Substitutions in a minibinder against a GRAM domain-containing protein

The site poses a problem of mixed chemistry: exposed nonpolar side chains and backbone groups, largely in loops, lie among lysines and arginines. A binder must cover the nonpolar surface without stranding charges away from water. The target is a GRAM domain-containing protein from a Candidatus Lokiarchaeota archaeon, and the binder has 79 residues. All structures and binding effects are computed, not measured.

Target sequence: MPLFKKRTREIKQKFAGNDILLTSRGANFFGQESKGLGQIRGNGVLLLTNKELYFGMWTPKKDLKIPIVAIKSIENPKSFLGKSVLRKLLKINFINDGDDLDAAAWYVKDLVSWTQELEQLIRNIKNF

Starting binder: DEDEEDSLEEIEREIRELVRDYLEEGEIIVEIYERVRGSRSRRAKRYLRRRIRLYLDAAADLLEEILKYLARARRRRRQ

Substitutions are in the binder, and each trial is compared with the parent sequence, the best design up to that point.

(1) E24Y replaces a salt bridge to target R41 in the binder's first helix, and A58L enlarges a second-helix residue resting against target T59. The predicted loss is large, and the complex cannot be modelled reliably. Lost charge pairing or crowding at T59 could be responsible.

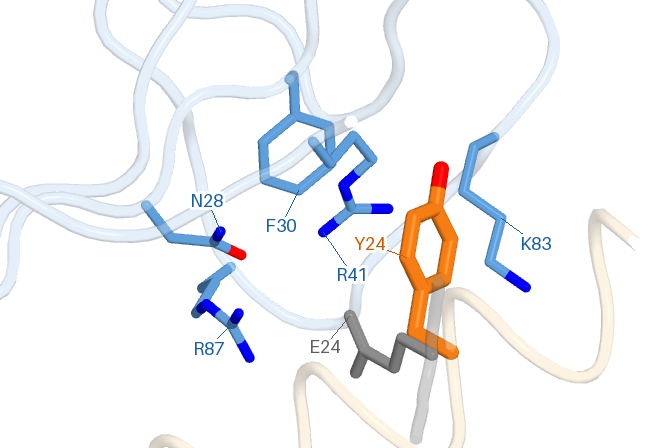
E24Y near target R41, K83 and R87, with the old side chain gray, the new one orange and target residues blue. The close-ups each come from a single predicted structure, whose polar contacts are dashed; a bond that most other predictions lack is treated as absent in the text.

(2) L8E changes a residue with no lasting target contact, while R51M replaces an arginine hydrogen-bonded to the backbone of target L37 and Q39. Predicted binding is improved, and both are carried forward. M51 lies against target G38 and I40, and binder E25 takes over from E27 in pairing with target K83. A flexible nonpolar chain plausibly suits this loop, although L8E may contribute indirectly.

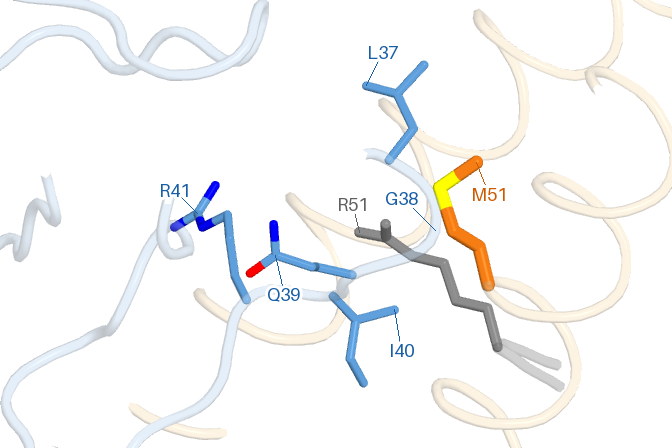
R51M beside target L37, G38, Q39 and I40.

(3) D6L, E17D, M51H and E65Y alter, respectively, a marginal contact with target P2, a salt bridge to K109, the contact with G38 and I40, and a hydrogen bond to the F4 backbone. Together they are expected to hurt severely, leaving no credible binding geometry. The shorter aspartate may not reach K109, and either ring may fit poorly.

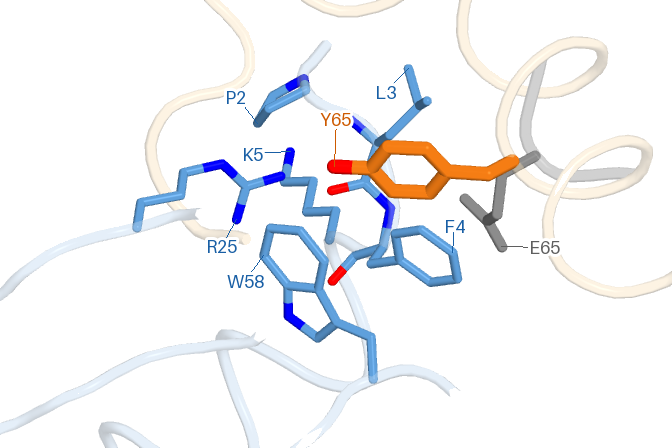
E65Y beside target L3, F4 and K5.

(4) D21E lengthens a residue hydrogen-bonded to target N43, while L54I, A58F and R72N change residues touching target I40, T59 and M1. Predicted binding is much weaker, with the binder's placement uncertain. Phenylalanine may be too bulky beside T59, though any of the four could contribute.

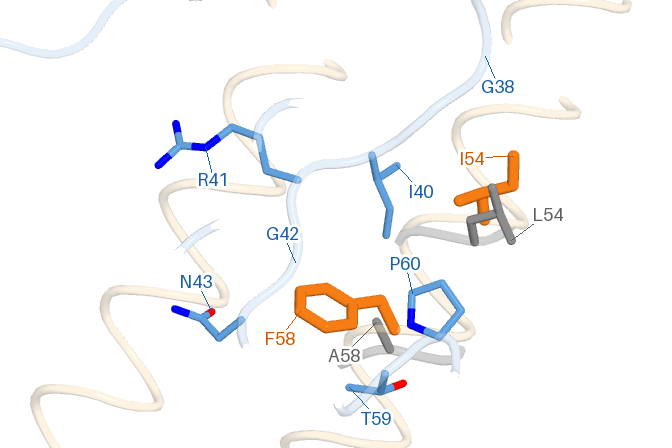
L54I and A58F near target I40, T59 and P60.

(5) D21N neutralizes the aspartate beside target N28 and N43, and R50K replaces an arginine hydrogen-bonded to the backbone of target G38. The predicted effect is negative. N21 keeps its hydrogen bond to N43, whereas K50 still touches G38 but no longer bonds to it. That missing bond, or the loss of negative charge near target R41 and R87, may explain the decline.

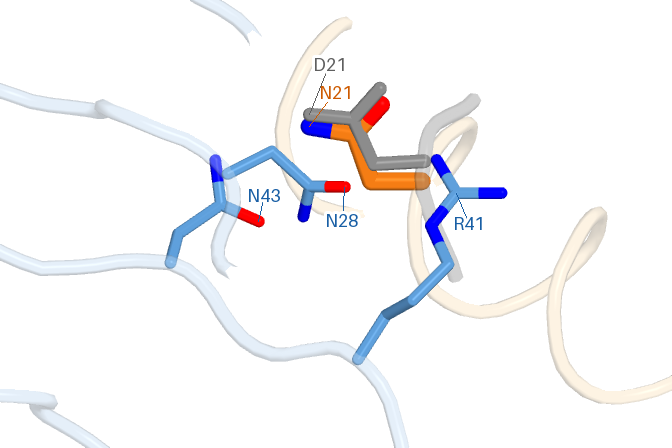
D21N with target N28, R41 and N43.

(6) E14K reverses a charge paired with target R25, and Y22Q replaces a tyrosine bonded to the target's T59 backbone. M51T and A58E put polar groups at the contacts with target I40 and T59. Predicted binding is sharply reduced, and no dependable complex emerges. Repulsion from R25 and a poorly hydrated E58 are both plausible causes.

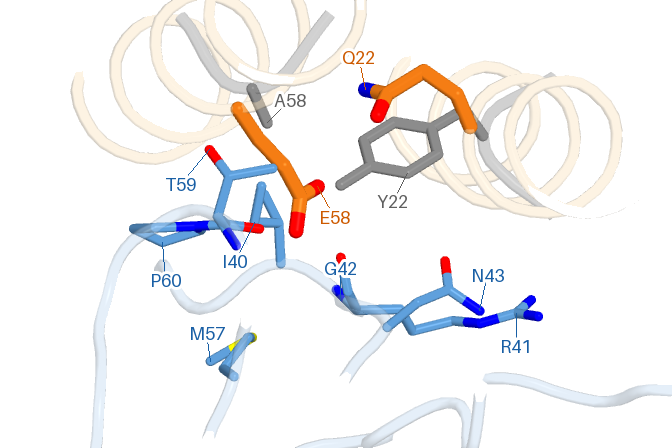
A58E and Y22Q near target I40, T59 and P60.

(7) M51I and L62M exchange one nonpolar side chain for another, the first against target G38 and I40, the second against target F4. The result is a large predicted loss, without a trustworthy bound structure. Shape may matter as much as hydrophobicity, since isoleucine branches near the backbone and methionine lacks leucine's compact fork.

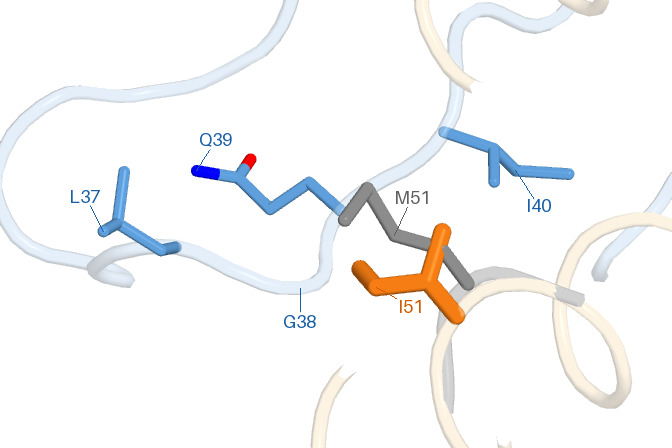
M51I beside target G38, Q39 and I40.

(8) E25M, D61F and E65M remove carboxylates that bond to target K83 and the R41 backbone, to T59, and to the F4 backbone, respectively. Y47I replaces a ring lying against target L37. Predicted binding is far weaker, and the arrangement of the chains is unresolved. The nonpolar replacements probably leave several target donors without partners.

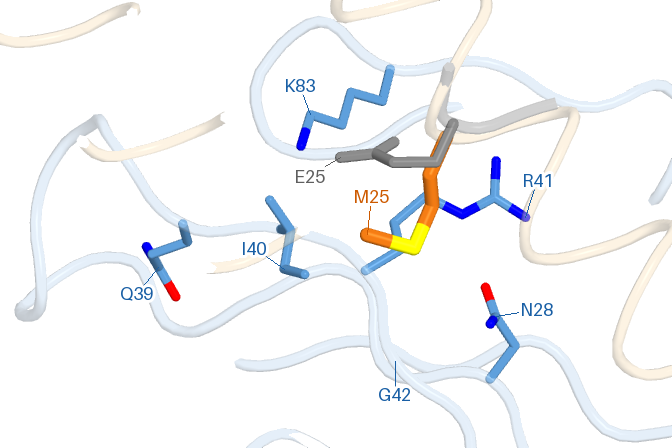
E25M near target I40, R41 and K83.

(9) L54A shortens a leucine touching target I40, and Y55F removes the hydroxyl from a ring that only grazes it. R13E and R76W change residues without persistent contacts. The set is expected to hurt greatly, and the binder finds no well-defined position. Reduced cover over I40 is the most direct explanation, but it is not tested alone.

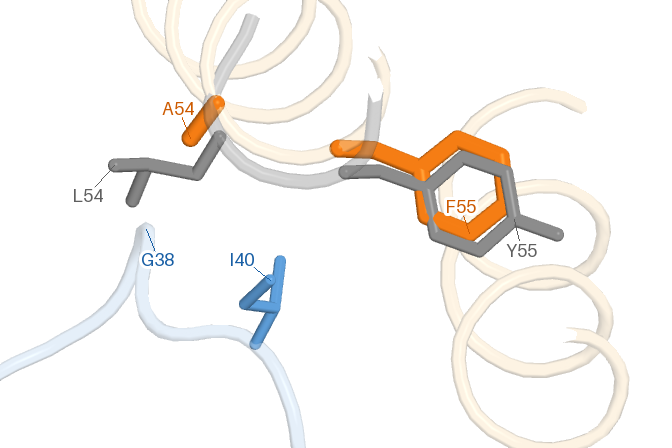
L54A and Y55F near target G38 and I40.

(10) I15L reshapes a contact with target L3, and R50E reverses the charge of the residue bonded to the target's G38 backbone. The predicted effect is strongly negative, with no reliable complex. Glutamate cannot donate a hydrogen bond to a backbone carbonyl. Both replacements of R50 thus accompany predicted losses, though each has a companion substitution.

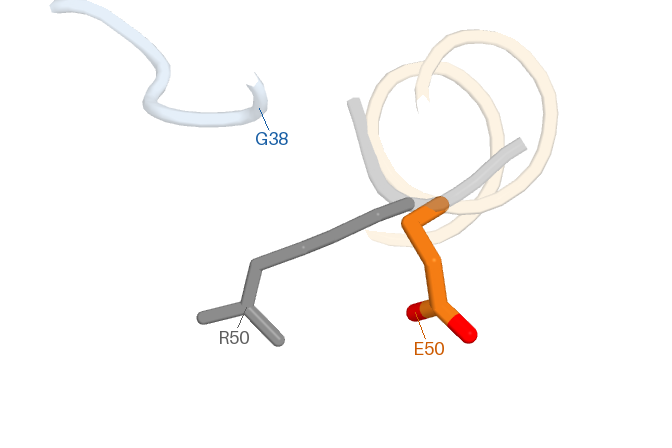
R50E beside target G38.

(11) Y47E and L62E introduce carboxylates where the binder touches target L37 and F4. Predicted binding is greatly reduced, and the bound geometry is uncertain. Despite the site's many basic residues, these two partners are nonpolar and probably cannot repay the cost of dehydrating a charge.

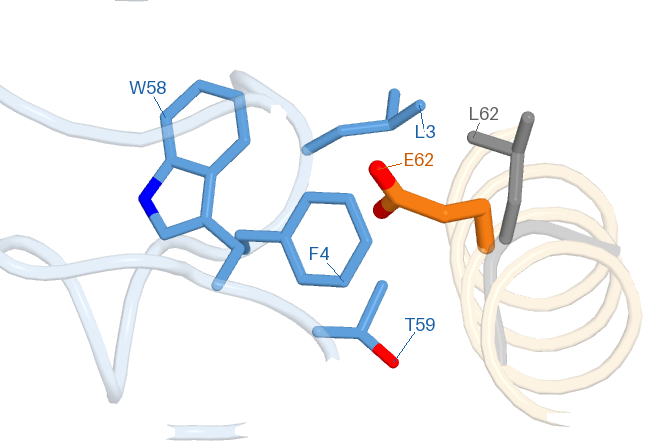
L62E near target L3, F4 and W58.

(12) Y22T and M51N shorten residues that reach the target's T59 backbone and its G38 and I40, respectively. A large predicted loss follows, with no convincing placement of the binder. Threonine probably cannot span the tyrosine's distance, and asparagine offers I40 little nonpolar surface.

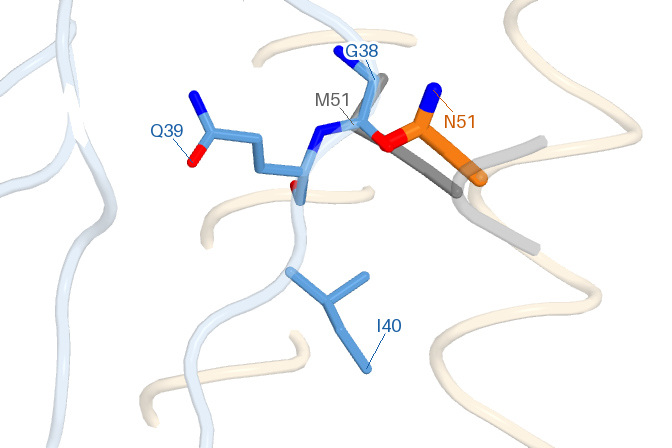
M51N beside target G38, Q39 and I40.

(13) R13K conserves the charge of a residue without stable contacts, while L18R replaces a leucine nestled against target N43 and W58. Predicted binding is much weaker, and the complex is poorly defined. L18R is the likelier cause, because it forces a long cation into a close, partly aromatic contact.

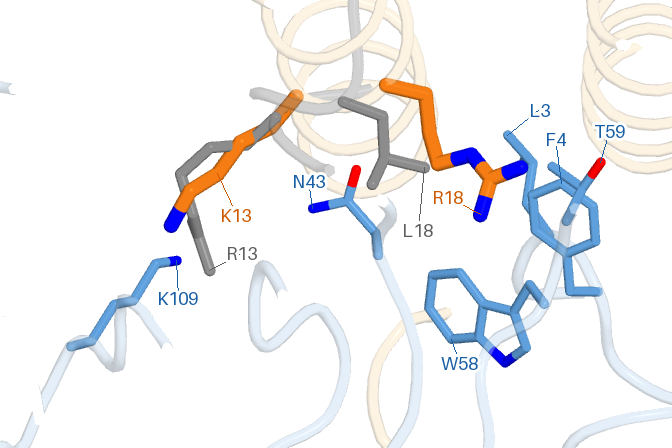
L18R and R13K near target N43, W58 and K109.

(14) I11T changes a residue touching target M1 and P2, I28F one touching target K83, and R72E another touching M1. A73V lies outside the steady contacts. Predicted binding is stronger, and all four enter the parent sequence. T11 hydrogen-bonds to the M1 backbone, F28 and E72 keep their predecessors' partners, and binder D21 gains a salt bridge to target R41. The new bonds, a ring against the lysine and a more negative binder could each help, but their shares cannot be separated.

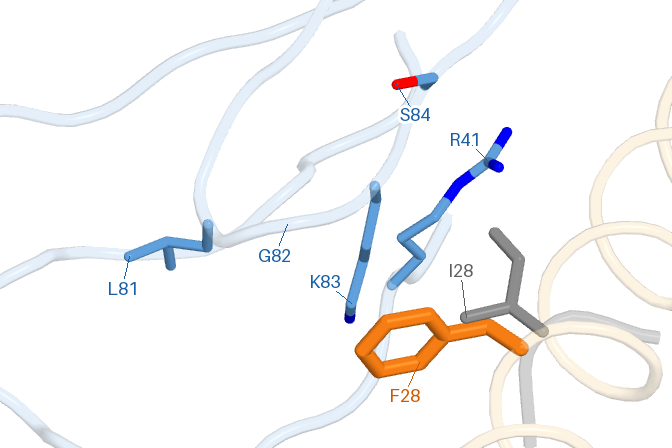
I28F near target R41, L81, G82 and K83.

(15) E24K reverses a charge now paired with target R41 and R87, and A58P places proline at the helical position facing target T59. The pair is expected to hurt badly, and no credible complex is obtained. Lysine would repel both arginines, while proline could distort the binder's helix.

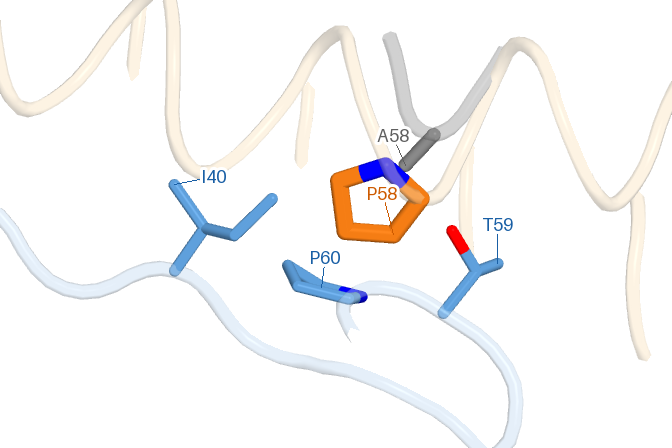
A58P near target I40, T59 and P60.

(16) R20D reverses a positive charge close to target R87, and R76Y changes a faint contact with target M1. M51L alters the contact with target G38 and I40, while E65I removes the group bonded to the target's F4 backbone. The predicted loss is large, leaving the binder's position in doubt. Any relief of repulsion at R87 may be outweighed by the missing hydrogen bond or a poorer fit at position 51.

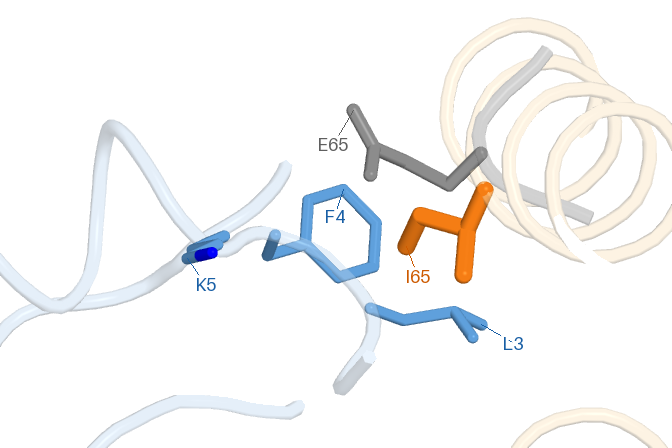
E65I beside target L3, F4 and K5.

The best design overall comes from trial 14 and carries L8E, I11T, I28F, R51M, R72E and A73V. Its predicted binding is much stronger than that of the starting binder, and its interface is modelled with confidence.

Final binder: DEDEEDSEEETEREIRELVRDYLEEGEFIVEIYERVRGSRSRRAKRYLRRMIRLYLDAAADLLEEILKYLAEVRRRRRQ

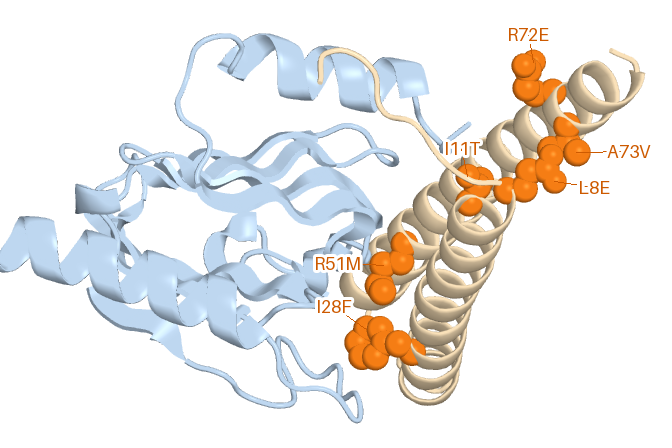
The final complex, with the target pale blue, the binder pale orange and side chains that differ from the start as orange spheres.

Because every trial combines substitutions, preferences at single positions remain inferences. The predictions favor acidic binder residues facing the target's basic ones: E14 at R25, E17 at K109, D21 and E24 at R41 and R87, and E25 at K83. They also favor hydrogen-bonding side chains, with binder T11, D21, D61 and E65 meeting target M1, N43, T59 and F4, respectively. Binder R50 and Y22 appear worth retaining, although their backbone hydrogen bonds are not seen in the final model.

The nonpolar contacts appear to need closely fitted side chains: binder I15 at target L3, L18 at W58, L62 at F4, Y47 at L37, and M51 and L54 at I40, with a small alanine at binder position 58. Every variant that replaces M51 or A58 shows a large predicted loss. The predictions argue against extra bulk or proline beside target T59, charges at the nonpolar contacts, lysines facing target arginines, and nonpolar replacements for the bonded carboxylates.